Interface chemistry of a minibinder designed against CsgC

The target was CsgC, a curli assembly protein from Siccibacter turicensis. Its site consisted mainly of beta strands and their adjoining loops, a kind of surface that offers both backbone hydrogen bonds and side-chain contacts. All structures and binding outcomes here were computed, and none was measured experimentally.

Target sequence: MPGWMLLAALASQISFHASQQGTAYILRPEVVVARNCRCGVMLEVIRHGQGGEIHSRQQRQLLLYAQRPQTLAQLRLTLEAHDDARVIVTVSDGESINIINEWRPTRPDGSAPARDKL

Starting minibinder, 72 residues: MARLETEDEGGFPDPFVELDPDSDTPDMSVKVYGADSVRIESTRDGNTYRLVVEAERDGETERFEITIRLNR

At the start, the binder's sixth strand and the following loop paired with the target backbone from Gly51 to Gln59. Each step edited the template, meaning the best design so far, and was judged against it.

Predicted binding with glutamine in place of Phe64 and asparagine in place of Ile68 worsened. In the binder's sixth strand, Phe64 had rested against target Gln58, while Ile68 had grazed target Glu53 and Ile54. The edited binder could not be placed reliably.

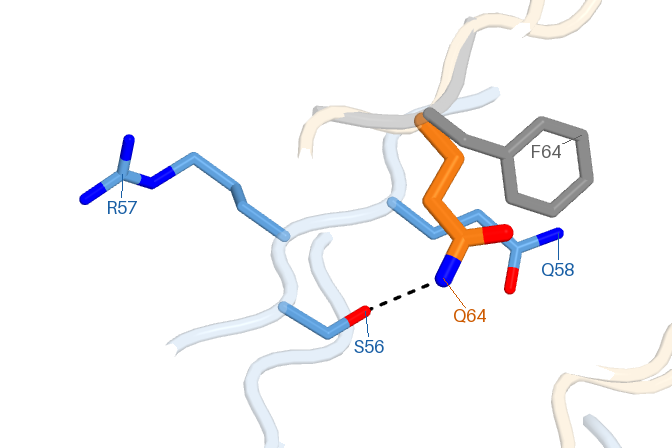
Glutamine in place of Phe64 near target Ser56, Arg57 and Gln58, with the old side chain gray, the new one orange and target residues blue. In every panel, a dashed line is a polar contact in that particular model; a bond that most other predictions lack is treated as absent in the text.

Serine in place of Phe64, again with asparagine in place of Ile68, rendered the modelled binder less sticky toward the target. Its position was again uncertain. Both steps exchanged hydrophobic side chains for polar ones, suggesting that at least one position needed nonpolar character.

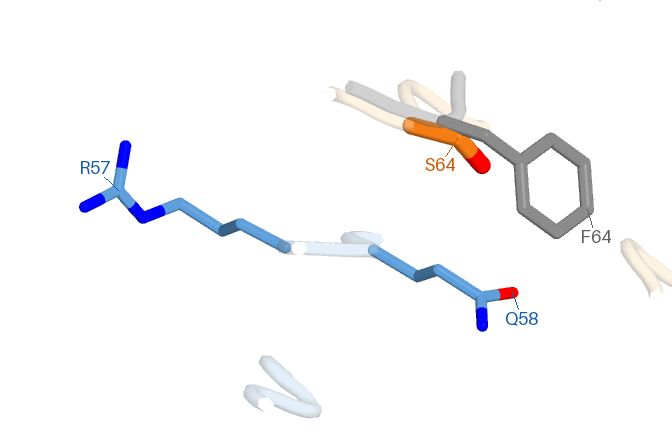
Serine in place of Phe64, with target Arg57 and Gln58.

With tyrosine in place of Pro15, the binder was expected to bind far more tightly. This second-strand proline had only brushed target Gln58, whereas tyrosine lay against target Ser56 and hydrogen bonded to it. The binder's first strand also gained contacts with target Arg47, Leu77 and Thr78. Tyrosine offered longer reach and the backbone NH that proline lacks, either of which may have helped seat the sheet. This design became the template.

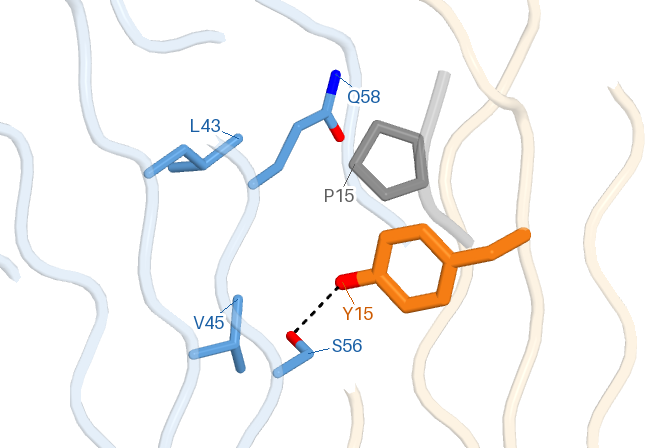
Tyrosine in place of Pro15, with target Leu43, Val45, Ser56 and Gln58.

Computed binding with tyrosine in place of Ile68 worsened sharply. Where isoleucine had made little contact, tyrosine spanned target Gly52 to Ile54 and bonded to the backbone of target Gly51. However, the binder's first strand lost contacts with target Arg47 and Arg76, so accommodating the ring may have disturbed the wider fit.

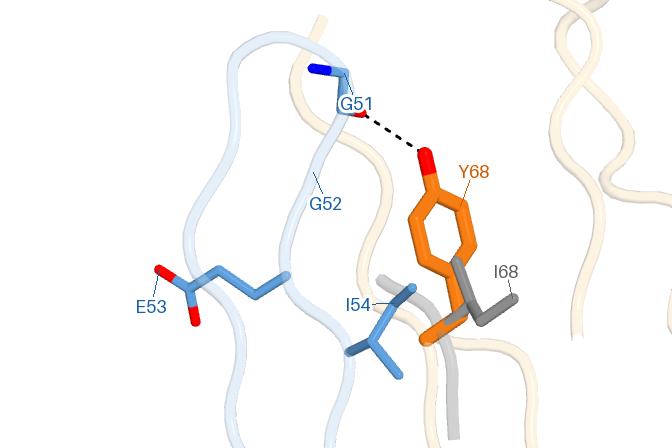
Tyrosine in place of Ile68, with target Gly51 to Ile54.

Arginine in place of Glu5 and glutamine in place of Leu19 made the binder much less sticky in the prediction. Arginine kept the backbone bond to target Arg76 but lost the packing and salt bridge, setting like charges together. Leu19 had covered target Gly51, Gly52 and Ile54, while the polar glutamine scarcely reached Ile54. Either loss could have been responsible.

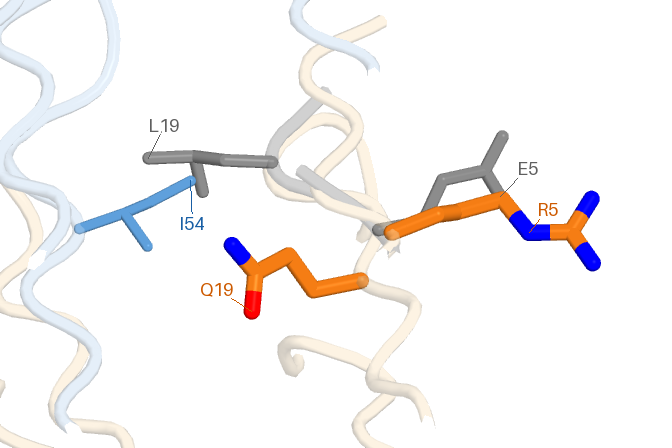
Glutamine in place of Leu19 and arginine in place of Glu5, with target Ile54 and the old binder overlaid on the new pose.

With asparagine in place of Pro21, the binder was expected to bind far less tightly. The loop proline had leaned on target Gln50, and no dependable pose emerged without it. Its rigid ring may have held the loop in a useful shape.

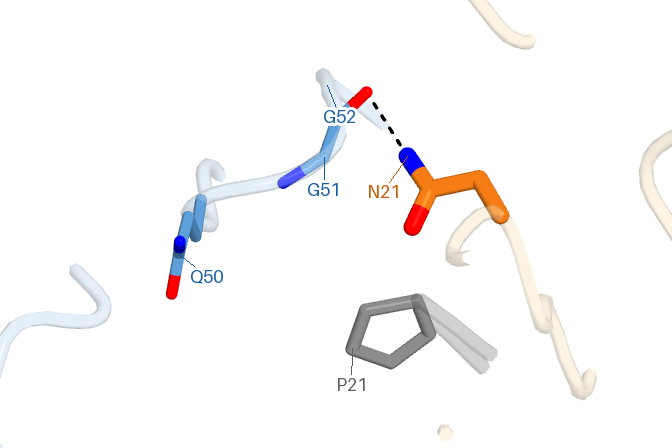
Asparagine in place of Pro21, with target Gln50 to Gly52.

Predicted binding with tyrosine in place of Met1 and leucine in place of Thr67 deteriorated greatly. Tyrosine lost the backbone hydrogen bond from Met1 to target Glu80, while leucine preserved the pairing with target His55. The salt bridges to target Arg76 also disappeared, for reasons the local contacts did not reveal.

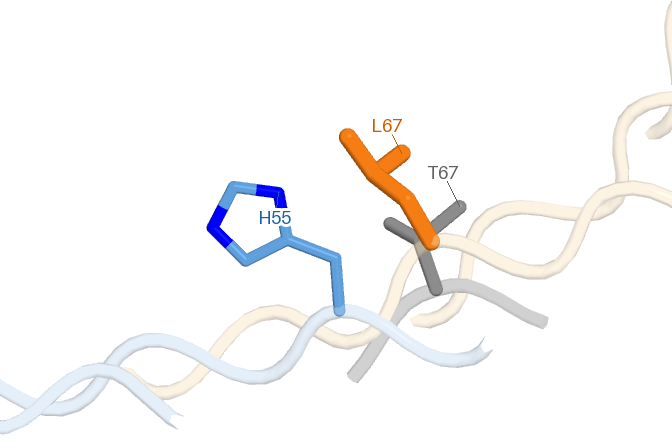
Leucine in place of Thr67, with target His55.

Glycine in place of Glu7 left the modelled binder far less sticky. This first-strand glutamate had paired with target Gln74 and formed a salt bridge with target Arg76. Glycine retained only a glancing contact with Gln74, and the binder's first three residues lost contacts too, suggesting that added flexibility loosened the strand.

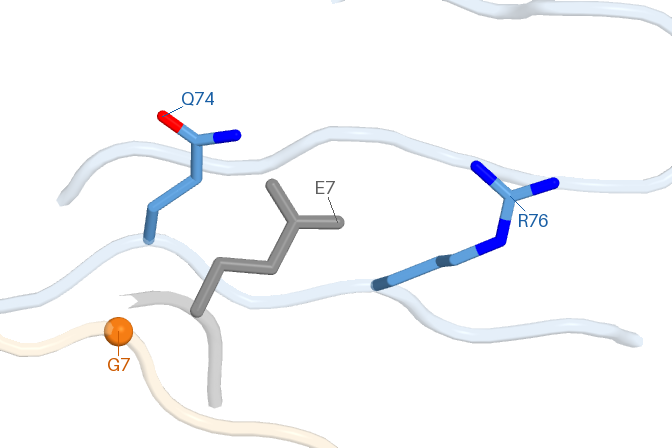
Glycine in place of Glu7, with target Gln74 and Arg76.

With glutamine in place of Gly11, the binder was expected to bind about as tightly. The loop glycine had hardly met target Arg60. Glutamine hydrogen bonded to target Arg60 and Gln70 and nestled against target Leu62 and Leu72, but binder Glu5 lost its salt bridge, perhaps cancelling the gain. The edit was not kept.

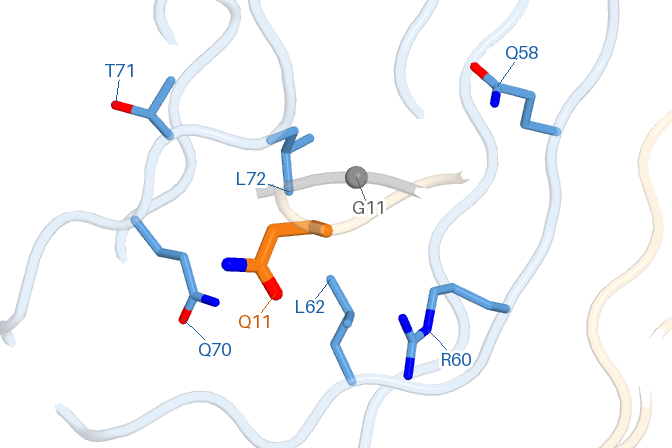
Glutamine in place of Gly11, with target Arg60, Leu62, Gln70 and Leu72.

Computed binding with tyrosine in place of Glu62 and threonine in place of Arg63 worsened greatly. Tyrosine still lay against target Arg60, though without a complementary charge, and threonine lost the backbone pairing with target Gln59. Contacts at the binder's amino terminus vanished as well. Neither edit could be blamed alone.

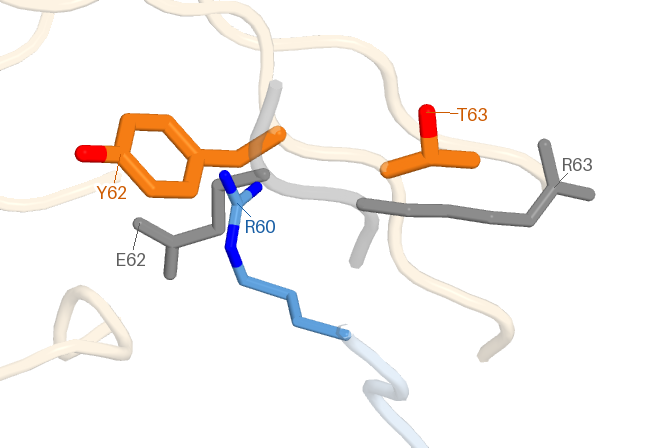
Tyrosine in place of Glu62 and threonine in place of Arg63, with target Arg60 and the old binder overlaid on the new pose.

Asparagine in place of Ala2 and tryptophan in place of Glu60 rendered the binder much less sticky in the prediction. The alanine's contact with target Arg47 and the glutamate's salt bridge with target Arg38 were both lost. Asparagine found no steady partner, tryptophan merely skimmed target Arg60, and the binder shifted position.

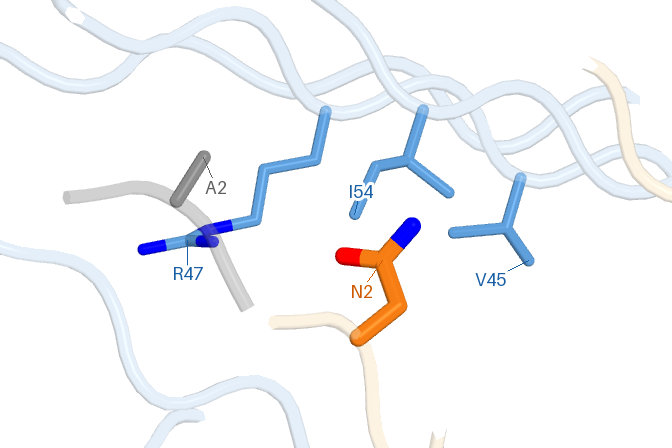
Asparagine in place of Ala2, with target Val45, Arg47 and Ile54 and the old binder overlaid on the new pose.

With leucine in place of Pro13, the binder was expected to bind more tightly. A marginal contact with target Gln58 became a backbone hydrogen bond, plausibly because removing another second-strand proline freed the main chain. Binder Asp8 and Glu9 gained bonds to target Arg60, although binder Glu7 lost its side-chain contacts. The edit was carried forward.

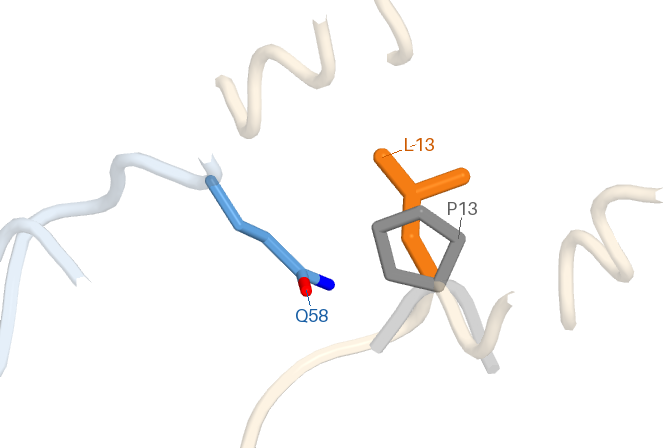
Leucine in place of Pro13, with target Gln58.

Predicted binding with phenylalanine in place of Leu4 and threonine in place of Ile66 improved. The larger first-strand ring kept leucine's contacts with target Val45, Ile54 and Leu77 and also reached target Arg47. Threonine gave up target Ile54 but hydrogen bonded to target Ser56, as binder Tyr15 ceased to do so. Fuller coverage of the hydrophobic patch, the new polar match, or both may have helped. Both edits entered the template.

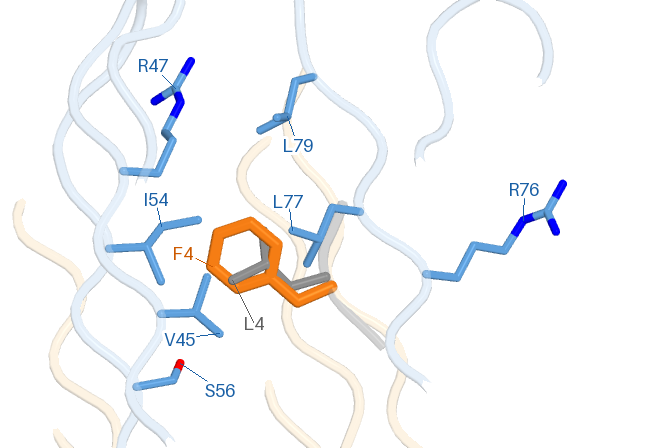
Phenylalanine in place of Leu4, with target Val45, Arg47, Ile54 and Leu77.

Glutamine in place of Glu7 and valine in place of Arg63 left the modelled binder about as sticky as before. The backbone bonds to target Gln74 and Gln59, respectively, survived, suggesting that pairing mattered more than charge at these positions in this template. Neither edit was retained.

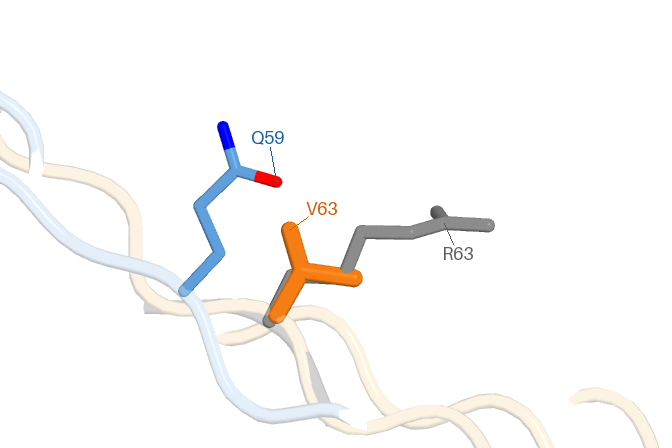
Valine in place of Arg63, with target Gln59.

With valine in place of Ala35 and arginine in place of Asn71, both in loops, the binder was expected to bind less tightly. Position 35 had no steady target contact before or after. Arginine kept the backbone bond to target Gly51 and added a salt bridge with target Glu53, while binder Leu19 lost touch with that glycine. These contacts did not clearly explain the decline.

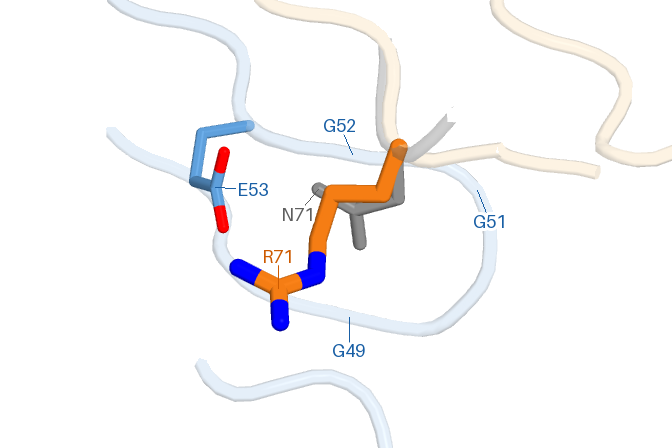
Arginine in place of Asn71, with target Gly49, Gly51, Gly52 and Glu53.

Computed binding with methionine in place of Glu5 and lysine in place of Leu19 worsened sharply. Methionine lost the salt bridge and paired with target Gln74 instead of Arg76, suggesting that the strand had slipped out of register. Lysine retained target Gly51 but lost Gly52 and Ile54. As before, the two positions changed together, so their effects could not be separated.

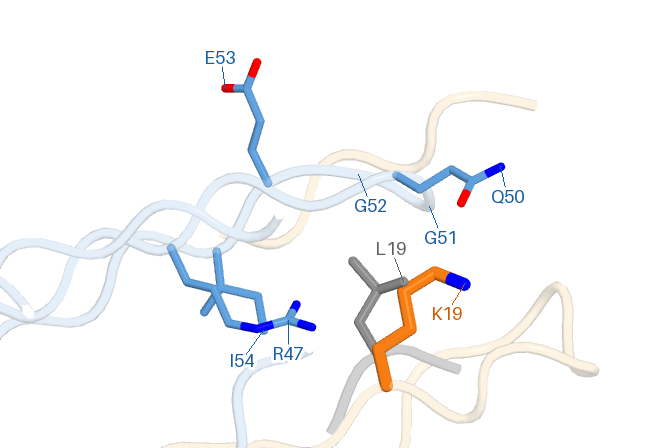
Lysine in place of Leu19, with target Arg47 and Gln50 to Ile54.

Glycine in place of Asp8 made little difference to predicted stickiness. The aspartate's hydrogen bond to target Gln58 disappeared, and glycine made no steady contact. That bond at the end of the first strand therefore seemed dispensable, and the template stayed unchanged.

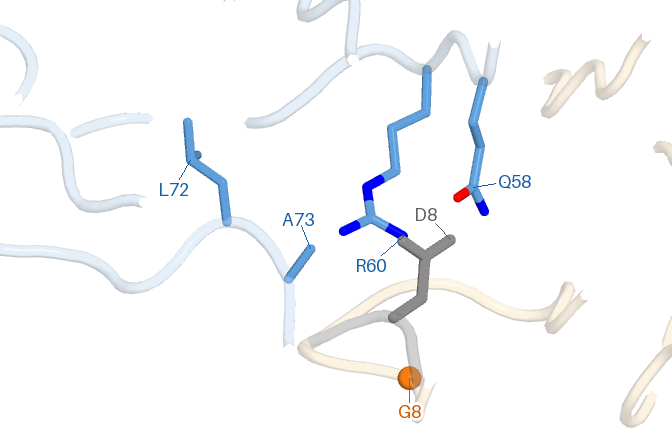
Glycine in place of Asp8, with target Gln58, Arg60, Leu72 and Ala73.

The best design carried phenylalanine in place of Leu4, leucine in place of Pro13, tyrosine in place of Pro15 and threonine in place of Ile66. It was predicted to bind far better than the starting design, with a confidently modelled interface.

Final sequence: MARFETEDEGGFLDYFVELDPDSDTPDMSVKVYGADSVRIESTRDGNTYRLVVEAERDGETERFETTIRLNR

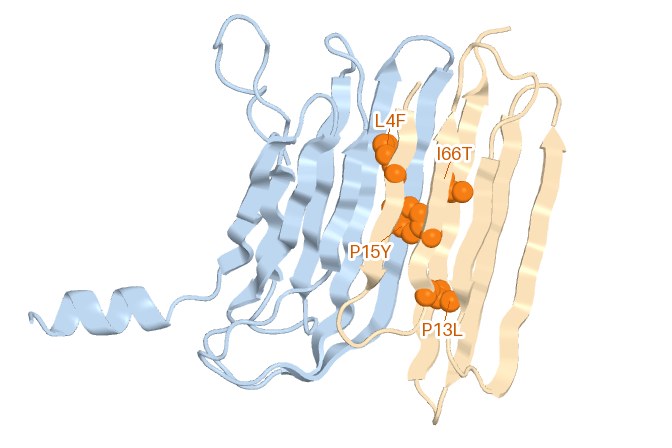
The final complex, with the target pale blue, the binder pale orange and side chains that differ from the start as orange spheres.

Overall, the predictions favored a binder that paired with two target strands: its first strand with target Gln74, Arg76 and Thr78, and its sixth with target Glu53, His55, Arg57 and Gln59. The favored side chains were a large hydrophobic one at binder position 4, against target Val45, Ile54 and Leu77, and tyrosine at 15 and threonine at 66 beside target Ser56, although the edits at 4 and 66 were only tested together. Paired edits also supported an acid at position 5 facing target Arg76, leucine at 19 over the target's glycine-rich turn and Ile54, and hydrophobic residues at 64 and 68.

The predictions disfavored proline at binder positions 13 and 15, yet preferred it to asparagine in the loop at 21. They also disfavored glycine at 7 and tyrosine at 68. Added local contacts were not enough on their own, and the favored designs gained theirs while keeping both strands paired with the target.